# Fitting a Minibinder to the Loops of a Dehydrogenase

A binding site built largely from loops poses a mixed chemical problem. Its nonpolar side chains invite burial, while the backbone and polar groups between them need hydrogen-bond partners once water is displaced. Such a site, on a dehydrogenase from Nematocera, was the target for a helical minibinder of 71 residues.

Target sequence, possibly one domain of the enzyme: MDKWIGKVALVTGASSGIGQDAALALANAGMVVVGIARRVELIEDLGTKVTGCGKIYARRCDVANEDAILQTFGWIRKELGGVDVLVSNAGVFLCNFVTQSTTSDFRDTFDVNVVATCICIREAVKDMKERGGPGYIFIINSILGKRIPDVSVPMFGAYPASKFALTGLAEVVRKELIYFQLPVRLTSIHPGMVQTDMIKVFDSSLAQRLPKLKVGDITSNILHCLTSPLDVQIDDITVMPSMVPSAQ

Starting binder sequence: MSLIEELKEELEKNKDNIEKLLEIIEGFVSAANEFEFSSDAYKLVENMDFSDELKEALQQKIKKVFAKQMT

Here is the predicted structure of the unmutated complex.
């Protein structure tokens, strides 16, 4: 991580889950992190938990709104000099049958999961090019961007379609980075089911015994990629819960 | 007892109280915070001895509560 100390990271969807843990881990490793979400207060609280030499700036941003994204990048450029690392983690998962969904649900899903990611990549690459690199882009994808499992009721909505779109986007952007000779790498991370902070309810003990990833299982892979040699391109990482008992 | 079996028992115990049924669904679906559990809960409600109107109300609640918040 030494080569990234003082470098600027933008983390979208930073108020909870993987994005929250990534923002904290990157700041603890010495990065200047800008965390964005609709609930900015949760990111401000996270900044008080930094134990390393970095820091977290919190900014309110609805990534479905392009002007809000552009204002965020404008602020980063002015105050911090631009983005060196992008963690594109913002997303929504609206459960329904595609054959019974509204058009607005399709638009909301694609605007957050796909269009916002495209806009953030475009603006981040502008910064990385201007700053001369090295840069890194992380797309927090899903196992649902690679395959669709059998389930009792297939009410996935447009979410897997949006994640497959990110898989294609990652391939296209890697080709552009080579074509333009930019010192920027891109990794698509495909998590399976991840345990979040929202698991506490009355009788949740059995749900906690289901095989799930911890957010740290994802952020450790982000840190691994950042510490890899600059001439190594890690295209994608698929991370699944083990179906074997844990050794405790 | 599995979480889906516990949900079934709680729904059966309260089958005469629509407001309580909706609370039970919200509690279990939020606790699990998992698509496969929400899928199983939807199927469970489909197979229970409820009116079609009640089944639809509970199933809509399952879909609405699960919505993952990564924004």
């Amino acid at each position: 991580m030494d080569k990234w100390i003082g470098k600027v990271a933008l983390v979208t969807g930073a108020s909870s889950g993987i994005g929250q843990d990534a923002a904290l881990a990157l700041a603890n490793a010495g990065m200047v992190v800008v965390g964005i979400a609709r609930r900015v207060e949760l990111i401000e609280d996270l900044g008080t938990k930094v134990t390393g030499c970095g820091k977290i700036y919190a900014r309110r941003c609805d990534v479905a709104n392009e002007d809000a994204i552009l204002q965020t990048f404008g602020w980063i450029r002015k105050e911090l000099g631009g983005v060196d690392v992008l963690v594109s983690n913002a997303g929504v998962f609206l459960c329904n049958f595609v054959t019974q969904s509204t058009t607005s649900d399709f638009r909301d899903t694609f605007d957050v999961n796909v269009v916002a990611t495209c806009i953030c990549i475009r603006e981040a690459v502008k910064d990385m090019k201007e700053r001369g690199g090295p840069g890194y882009i992380f797309i927090i994808n899903s196992i649902l961007g690679k395959r669709i499992p059998d389930v009792s009721v297939p009410m996935f909505g447009a979410y897997p379609a949006s994640k497959f779109a990110l898989t294609g986007l990652a391939e296209v952007v890697r080709k552009e980075l080579i074509y333009f000779q930019l010192p920027v790498r891109l990794t698509s991370i495909h998590p399976g089911m991840v345990q979040t902070d929202m698991i506490k309810v009355f009788d949740s003990s059995l749900a906690q015994r289901l095989p799930k990833l911890k957010v740290g299982d994802i952020t450790s892979n982000i840190l691994h990629c950042l510490t890899s040699p600059l001439d190594v391109q890690i295209d994608d990482i698929t991370v699944m819960p083990s179906m074997v008992p844990s050794a405790q | 007892m599995s979480l889906i079996e516990e949900l079934k028992e709680e729904l059966e115990k309260n089958k005469d109280n629509i407001e309580k049924l909706l609370e039970i669904i919200e509690g279990f679906v939020s606790a699990a915070n998992e698509f496969e559990f929400s899928s199983d809960a939807y199927k469970l409600v489909e197979n229970m001895d409820f009116s079609d109107e009640l089944k639809e109300a509970l199933q809509q609640k399952i879909k609405k509560v699960f919505a993952k918040q990564m924004t």

All structures and binding effects described here were predicted by computation, and none was measured.

In the starting model, the binder's third helix lay against the target loop around Ser152, its fourth ran past the target's Phe93 and Cys95, and its first reached the target's Leu206. Each step made one edit to the best design so far.

## Step 1: E6Y

When E6Y was introduced into the starting design, predicted binding was essentially unchanged. Glu6, in the binder's first helix, had sat near the like charge of the target's Asp203. Tyrosine removed that pairing but only grazed the target's Leu206. The repulsion had probably cost little, and Glu6 stayed.

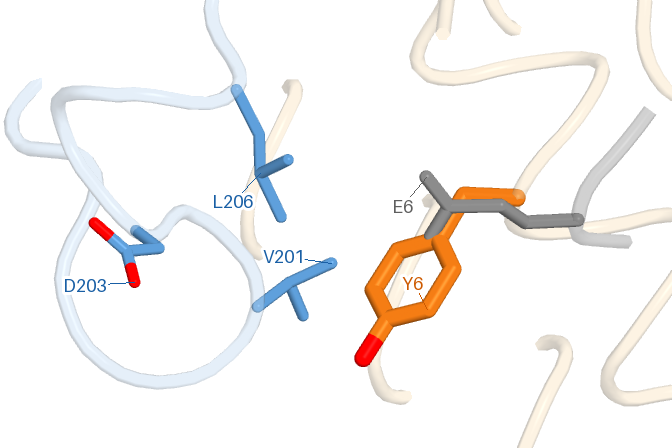
E6Y beside the target's Val201, Asp203 and Leu206, with the old side chain gray, the new one orange and target residues blue. Dashes in these pictures mark polar contacts in a single prediction; the text follows the consensus of the predictions, so the two can differ.

## Step 2: E6R

The E6R variant's predicted affinity was maintained. Arginine formed a salt bridge with the target's Asp203, while the binder's Ala32 and Asn33 lost hydrogen bonds elsewhere. Those losses, or competition from water, may have offset the new attraction. The edit was not kept.

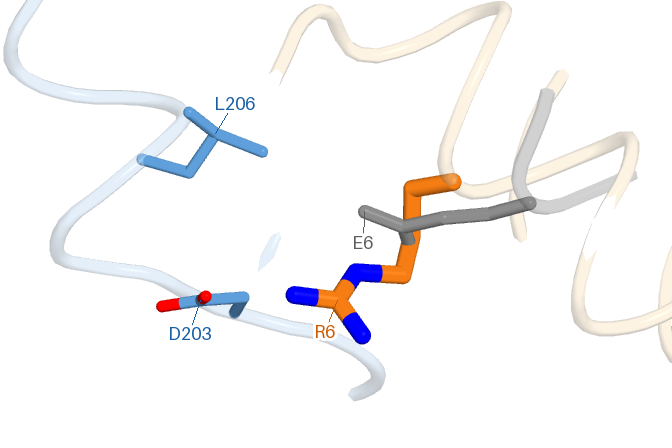
E6R with the target's Asp203 and Leu206.

## Step 3: F35E

For F35E, the computed result was a large loss of binding relative to the starting design. Phe35, in the binder's third helix, had nestled among the target's Phe93, Cys95, Val151, Met155 and Phe156. The glutamate variant could not be placed reliably, so its contacts were unknown. A carboxylate was presumably too costly to bury in this nonpolar pocket, and Phe35 stayed.

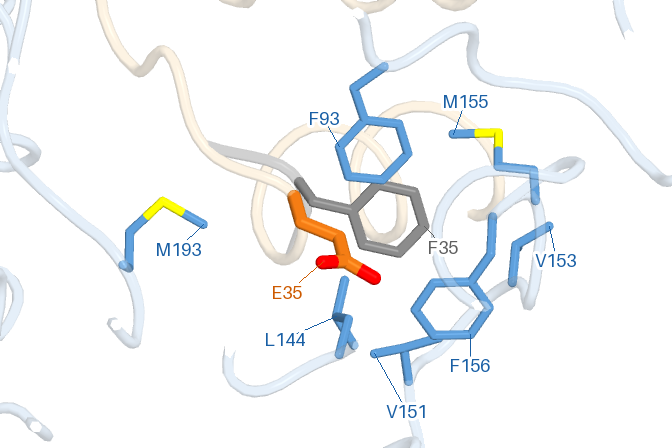
F35E, laid onto the earlier design's pose, with the target's Phe93, Leu144, Met155, Phe156 and nearby residues.

## Step 4: E34S

Against the starting design, E34S was predicted to give a better binder. Glu34, in the loop before the third helix, had rested on the target's Met193 and Lys212, whereas serine only brushed Met193. The binder shifted, and its Phe35 left the target's Phe93 for Ile143 and Leu144. The shorter side chain may have let that ring settle more favorably. E34S was carried forward.

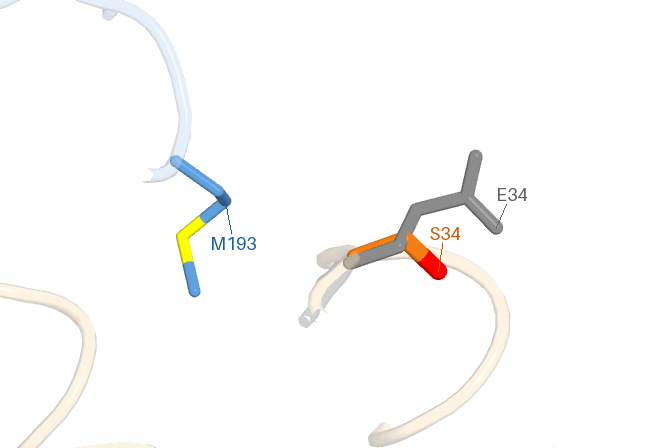
E34S near the target's Met193, with the old binder laid onto the new pose.

## Step 5: S39Q

Following S39Q, the complex was predicted to be less stable than that of the best design so far. Ser39, in the binder's third helix, had touched the target's Val151 and Val153 and hydrogen-bonded to Ser152 and the loop backbone. The variant's pose was uncertain, but glutamine was plausibly too long for so close an approach. It was discarded.

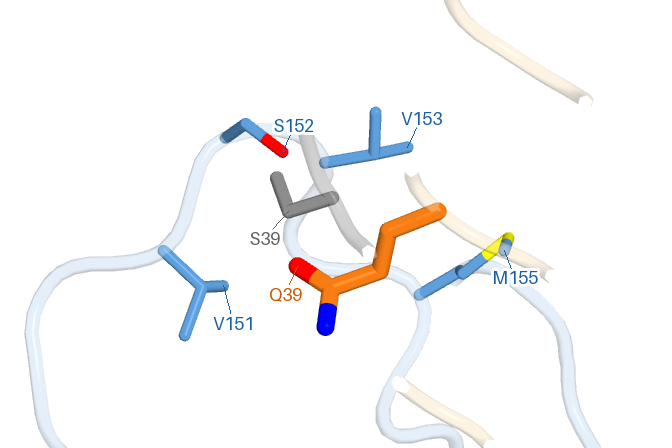
S39Q with the target's Val151, Ser152, Val153 and Met155.

## Step 6: F35I

The binder bearing F35I outperformed the best design so far in the predictions. Isoleucine kept the ring's contacts with the target's Leu144, Phe156 and Met193 but gave up Ile143 and Pro149. Elsewhere, the binder's Thr71 reached the target's Phe93. The gain suggested that a compact, branched shape suited the pocket better than a broad ring. F35I joined E34S.

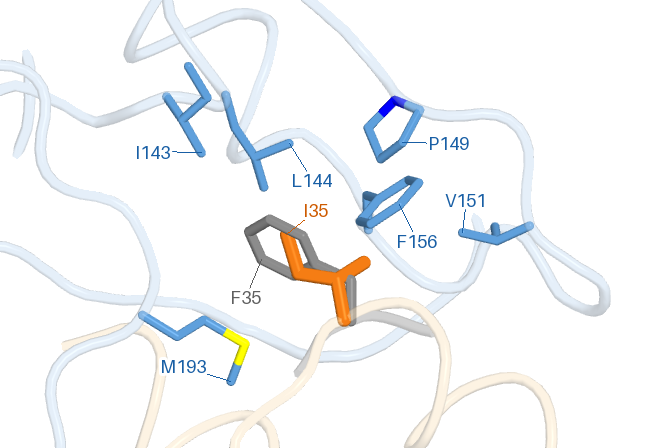
F35I among the target's Ile143, Leu144, Pro149, Val151, Phe156 and Met193.

## Step 7: I35L

When I35L was introduced into the best design so far, predicted binding weakened. Leucine retained the target's Met193 but lost Leu144 and Phe156. These isomers are similarly hydrophobic, so the likely cause was shape, since leucine branches one carbon farther from the backbone. Ile35 remained.

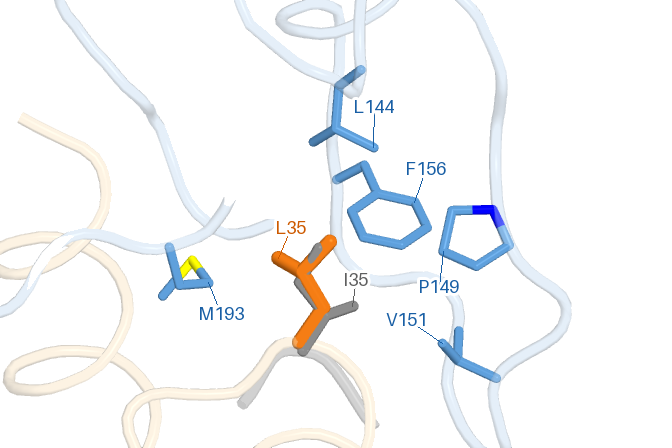
I35L among the target's Leu144, Pro149, Val151, Phe156 and Met193.

## Step 8: S39D

The S39D variant's predicted affinity decreased. Aspartate preserved serine's hydrogen bonds to the backbone of the target's Ser152 and Val153 and added contact with Ser152. However, the binder's Ile35 slipped away from the target's Leu144 and Phe156. Disturbed packing, or the cost of partly burying a charge, may have outweighed the polar gain. Ser39 was retained.

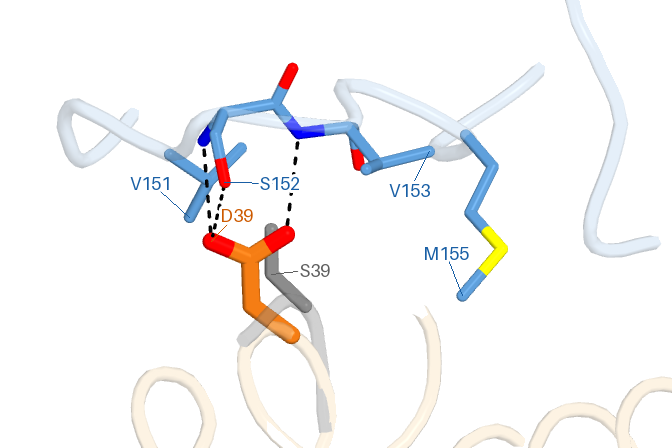
S39D beside the target's Val151, Ser152, Val153 and Met155.

## Step 9: E36M

For E36M, the modelled result was a loss of binding relative to the best design so far. Glu36, in the binder's third helix, had only skimmed the target's Pro149 and Val151. Methionine packed against Val151, but the binder moved and its Ile35 traded the target's Leu144 for Phe93. The local contact seemingly came at the expense of the overall fit, and the edit was dropped.

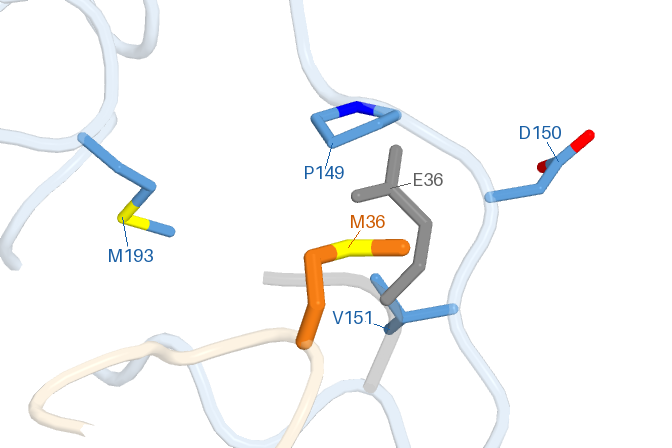
E36M with the target's Pro149, Asp150, Val151 and Met193.

## Step 10: S39A

Against the best design so far, S39A was predicted to leave binding about the same. Alanine lacked serine's hydroxyl, yet it packed on the target's Val151 and Val153 and hydrogen-bonded to Ser152 through its own backbone. Small size therefore seemed to matter more than the hydroxyl. With no clear gain, serine stayed.

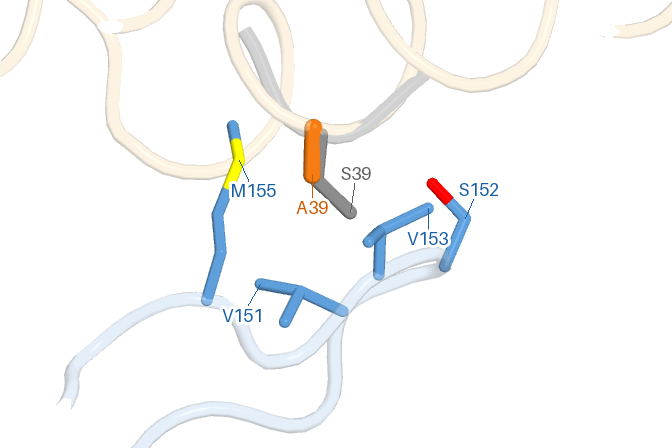
S39A against the target's Val151, Ser152, Val153 and Met155.

## Step 11: E6R

Following E6R, now made alongside E34S and F35I, the modelled complex was about as stable as that of the best design so far. Glu6's hydrogen bond to the target's Ser204 gave way to a salt bridge with Asp203. This position again appeared tolerant of either charge, and the edit was not adopted.

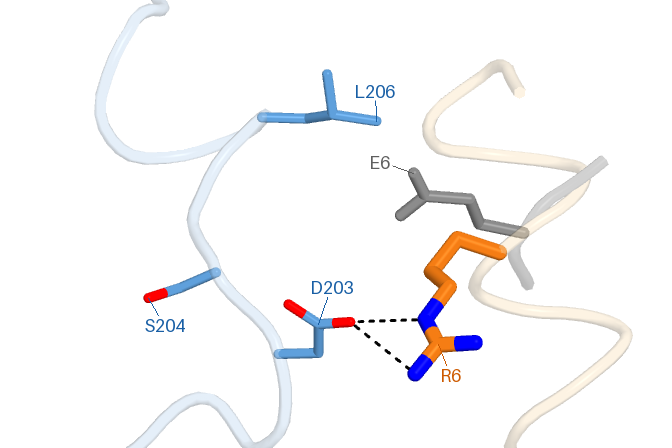
E6R with the target's Asp203, Ser204 and Leu206.

## Step 12: S39G

The binder bearing S39G was predicted to underperform the best design so far. Glycine made a backbone hydrogen bond to the target's Ser152 but lost the packing on Val151 that serine and alanine both provided. It also tends to destabilize helices. The position apparently needed a small side chain rather than none, and Ser39 was kept.

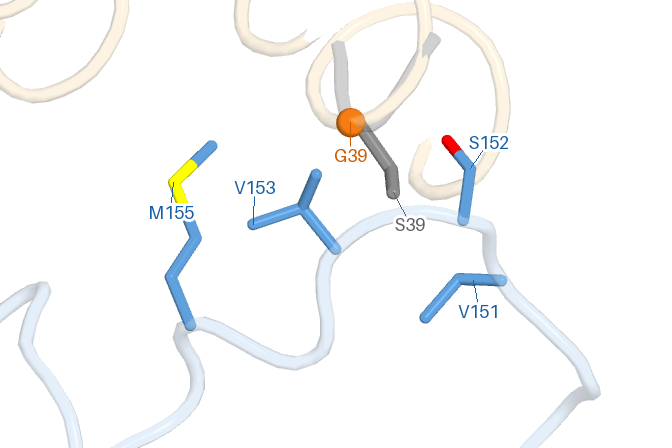
S39G near the target's Val151, Ser152, Val153 and Met155.

## Step 13: K63E

When K63E was introduced into the best design so far, predicted binding weakened sharply. Lys63, in the binder's fourth helix, had lain against the target's Cys95 and hydrogen-bonded to its backbone. Glutamate kept the packing but lost the bond, as expected of a carboxylate that cannot donate to a carbonyl. The binder also shifted, pulling its Ile35 off the target's Leu144 and Met193. Both changes probably contributed, and Lys63 stayed.

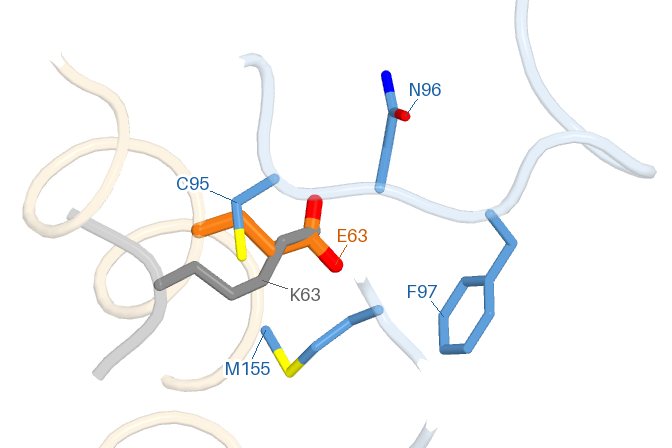
K63E with the target's Cys95, Asn96, Phe97 and Met155.

## Step 14: F28Y

The F28Y variant's predicted affinity was maintained. Phe28, in the binder's second helix, had packed on the target's Phe202, while tyrosine found no lasting partner. That aromatic contact seemed dispensable, although new contacts elsewhere may have compensated. The edit was set aside.

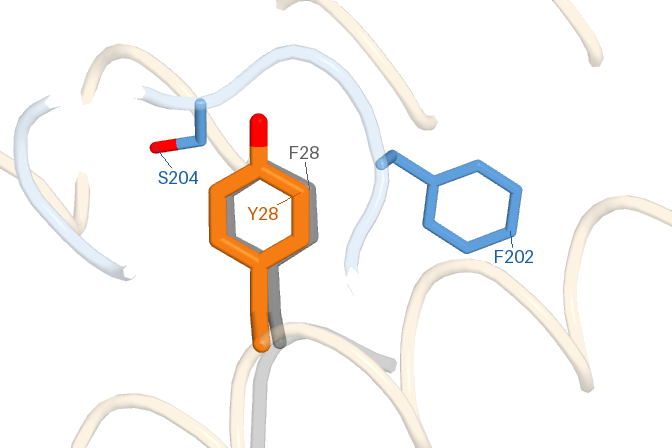
F28Y near the target's Phe202 and Ser204.

## Step 15: Q69G

For Q69G, the computed result was a gain in binding over the best design so far. Gln69, near the end of the binder's fourth helix, had leaned on the target's Met193. Glycine instead made a backbone-to-backbone hydrogen bond with Val194, and the binder's Thr71 replaced Met70 against the target's Tyr159.

The Val194 bond had also appeared with S39D and F28Y, which brought no gain, so it was unlikely to be the whole explanation. Glycine's flexibility may have helped the chain end settle. Q69G was carried forward.

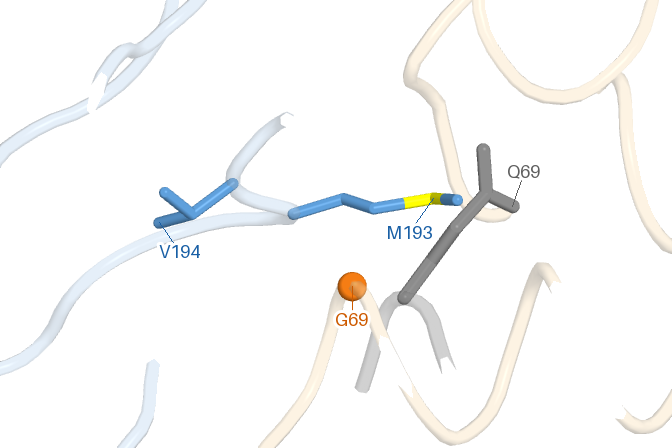
Q69G with the target's Met193 and Val194.

## Step 16: I35W

Against the best design so far, I35W was predicted to give a far poorer binder. Isoleucine had been touching the target's Leu144, Pro149 and Phe156. Tryptophan lost Pro149 and added Phe93 and Met193, but the binder was displaced, and its Glu6 and Ser30 lost hydrogen bonds to the target's Ser204 and Gln195. The indole was probably too bulky for the existing fit, and Ile35 remained.

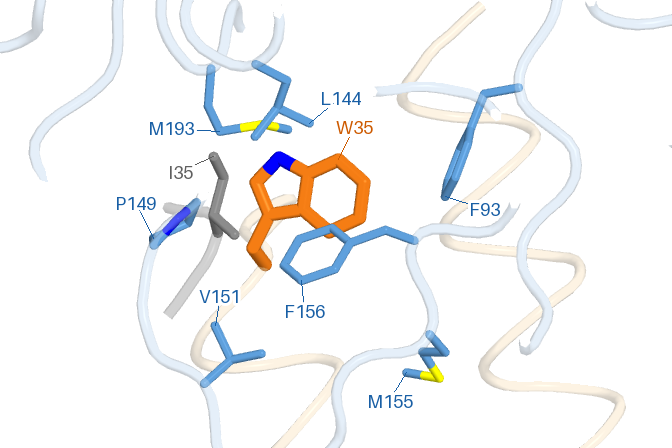
I35W among the target's Phe93, Leu144, Pro149, Phe156, Met193 and nearby residues.

## Step 17: N33A

Following N33A, the complex was predicted to be more stable than that of the best design so far. Asn33, in the binder's loop before the third helix, had hydrogen-bonded to the backbone of the target's Met193 and Gln195 and touched Met193 and Lys212. Alanine simply rested on Gln195, while the binder's Lys68 and Thr71 gained contacts with the target's Thr196 and Gly91. The smaller residue may have eased their approach, though the contacts did not clearly explain the gain. N33A was kept.

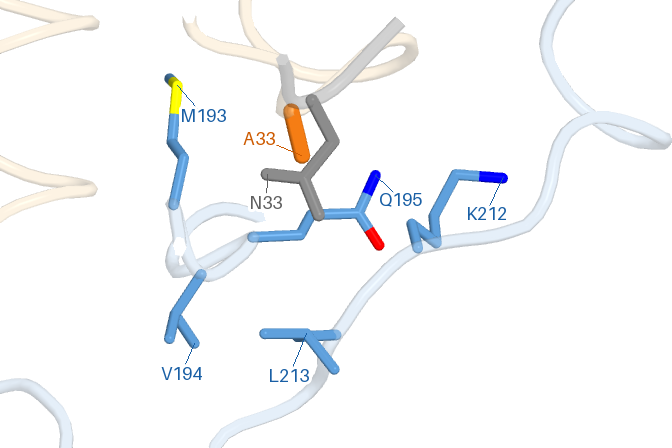
N33A with the target's Met193, Val194, Gln195, Lys212 and Leu213.

## The resulting design

The best design overall combined N33A, E34S, F35I and Q69G. It was predicted to bind far better than the starting design, and its interface was modelled with confidence.

Final binder sequence: MSLIEELKEELEKNKDNIEKLLEIIEGFVSAAASIEFSSDAYKLVENMDFSDELKEALQQKIKKVFAKGMT

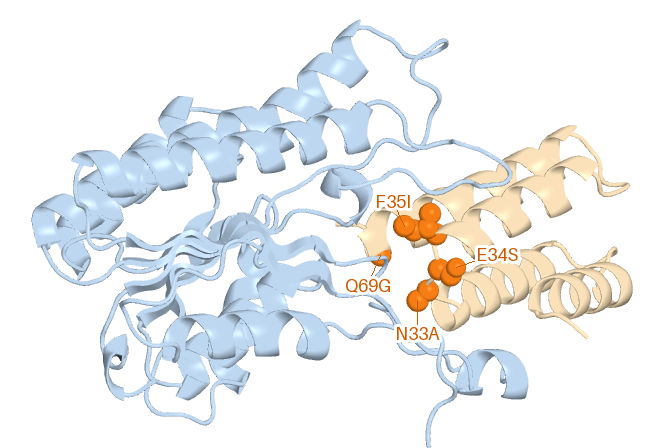
The final complex, with the target pale blue, the binder pale orange and the side chains that differ from the start shown as orange spheres.

## What this target asks of a binder

The predictions favored a compact hydrophobic residue at binder position 35, ideally isoleucine, against the target's Leu144 and Phe156. Position 39 suited serine or alanine beside the target's Val151, and position 63 suited lysine, which could donate a hydrogen bond to the backbone of the target's Cys95. The binder's Tyr42, Phe66 and Met70 supplied further nonpolar packing, though they were never varied.

Small residues were favored where the binder passed the target's Met193 to Gln195: alanine at 33, serine at 34 and glycine at 69. Indeed, every retained edit made a side chain smaller. Positions 6 and 28 were indifferent to the substitutions tried.

The predictions argued most strongly against glutamate or tryptophan at 35 and glutamate at 63. They also disfavored leucine at 35, methionine at 36, and glutamine, aspartate or glycine at 39. On this site, overall fit appeared to count for more than any added local contact.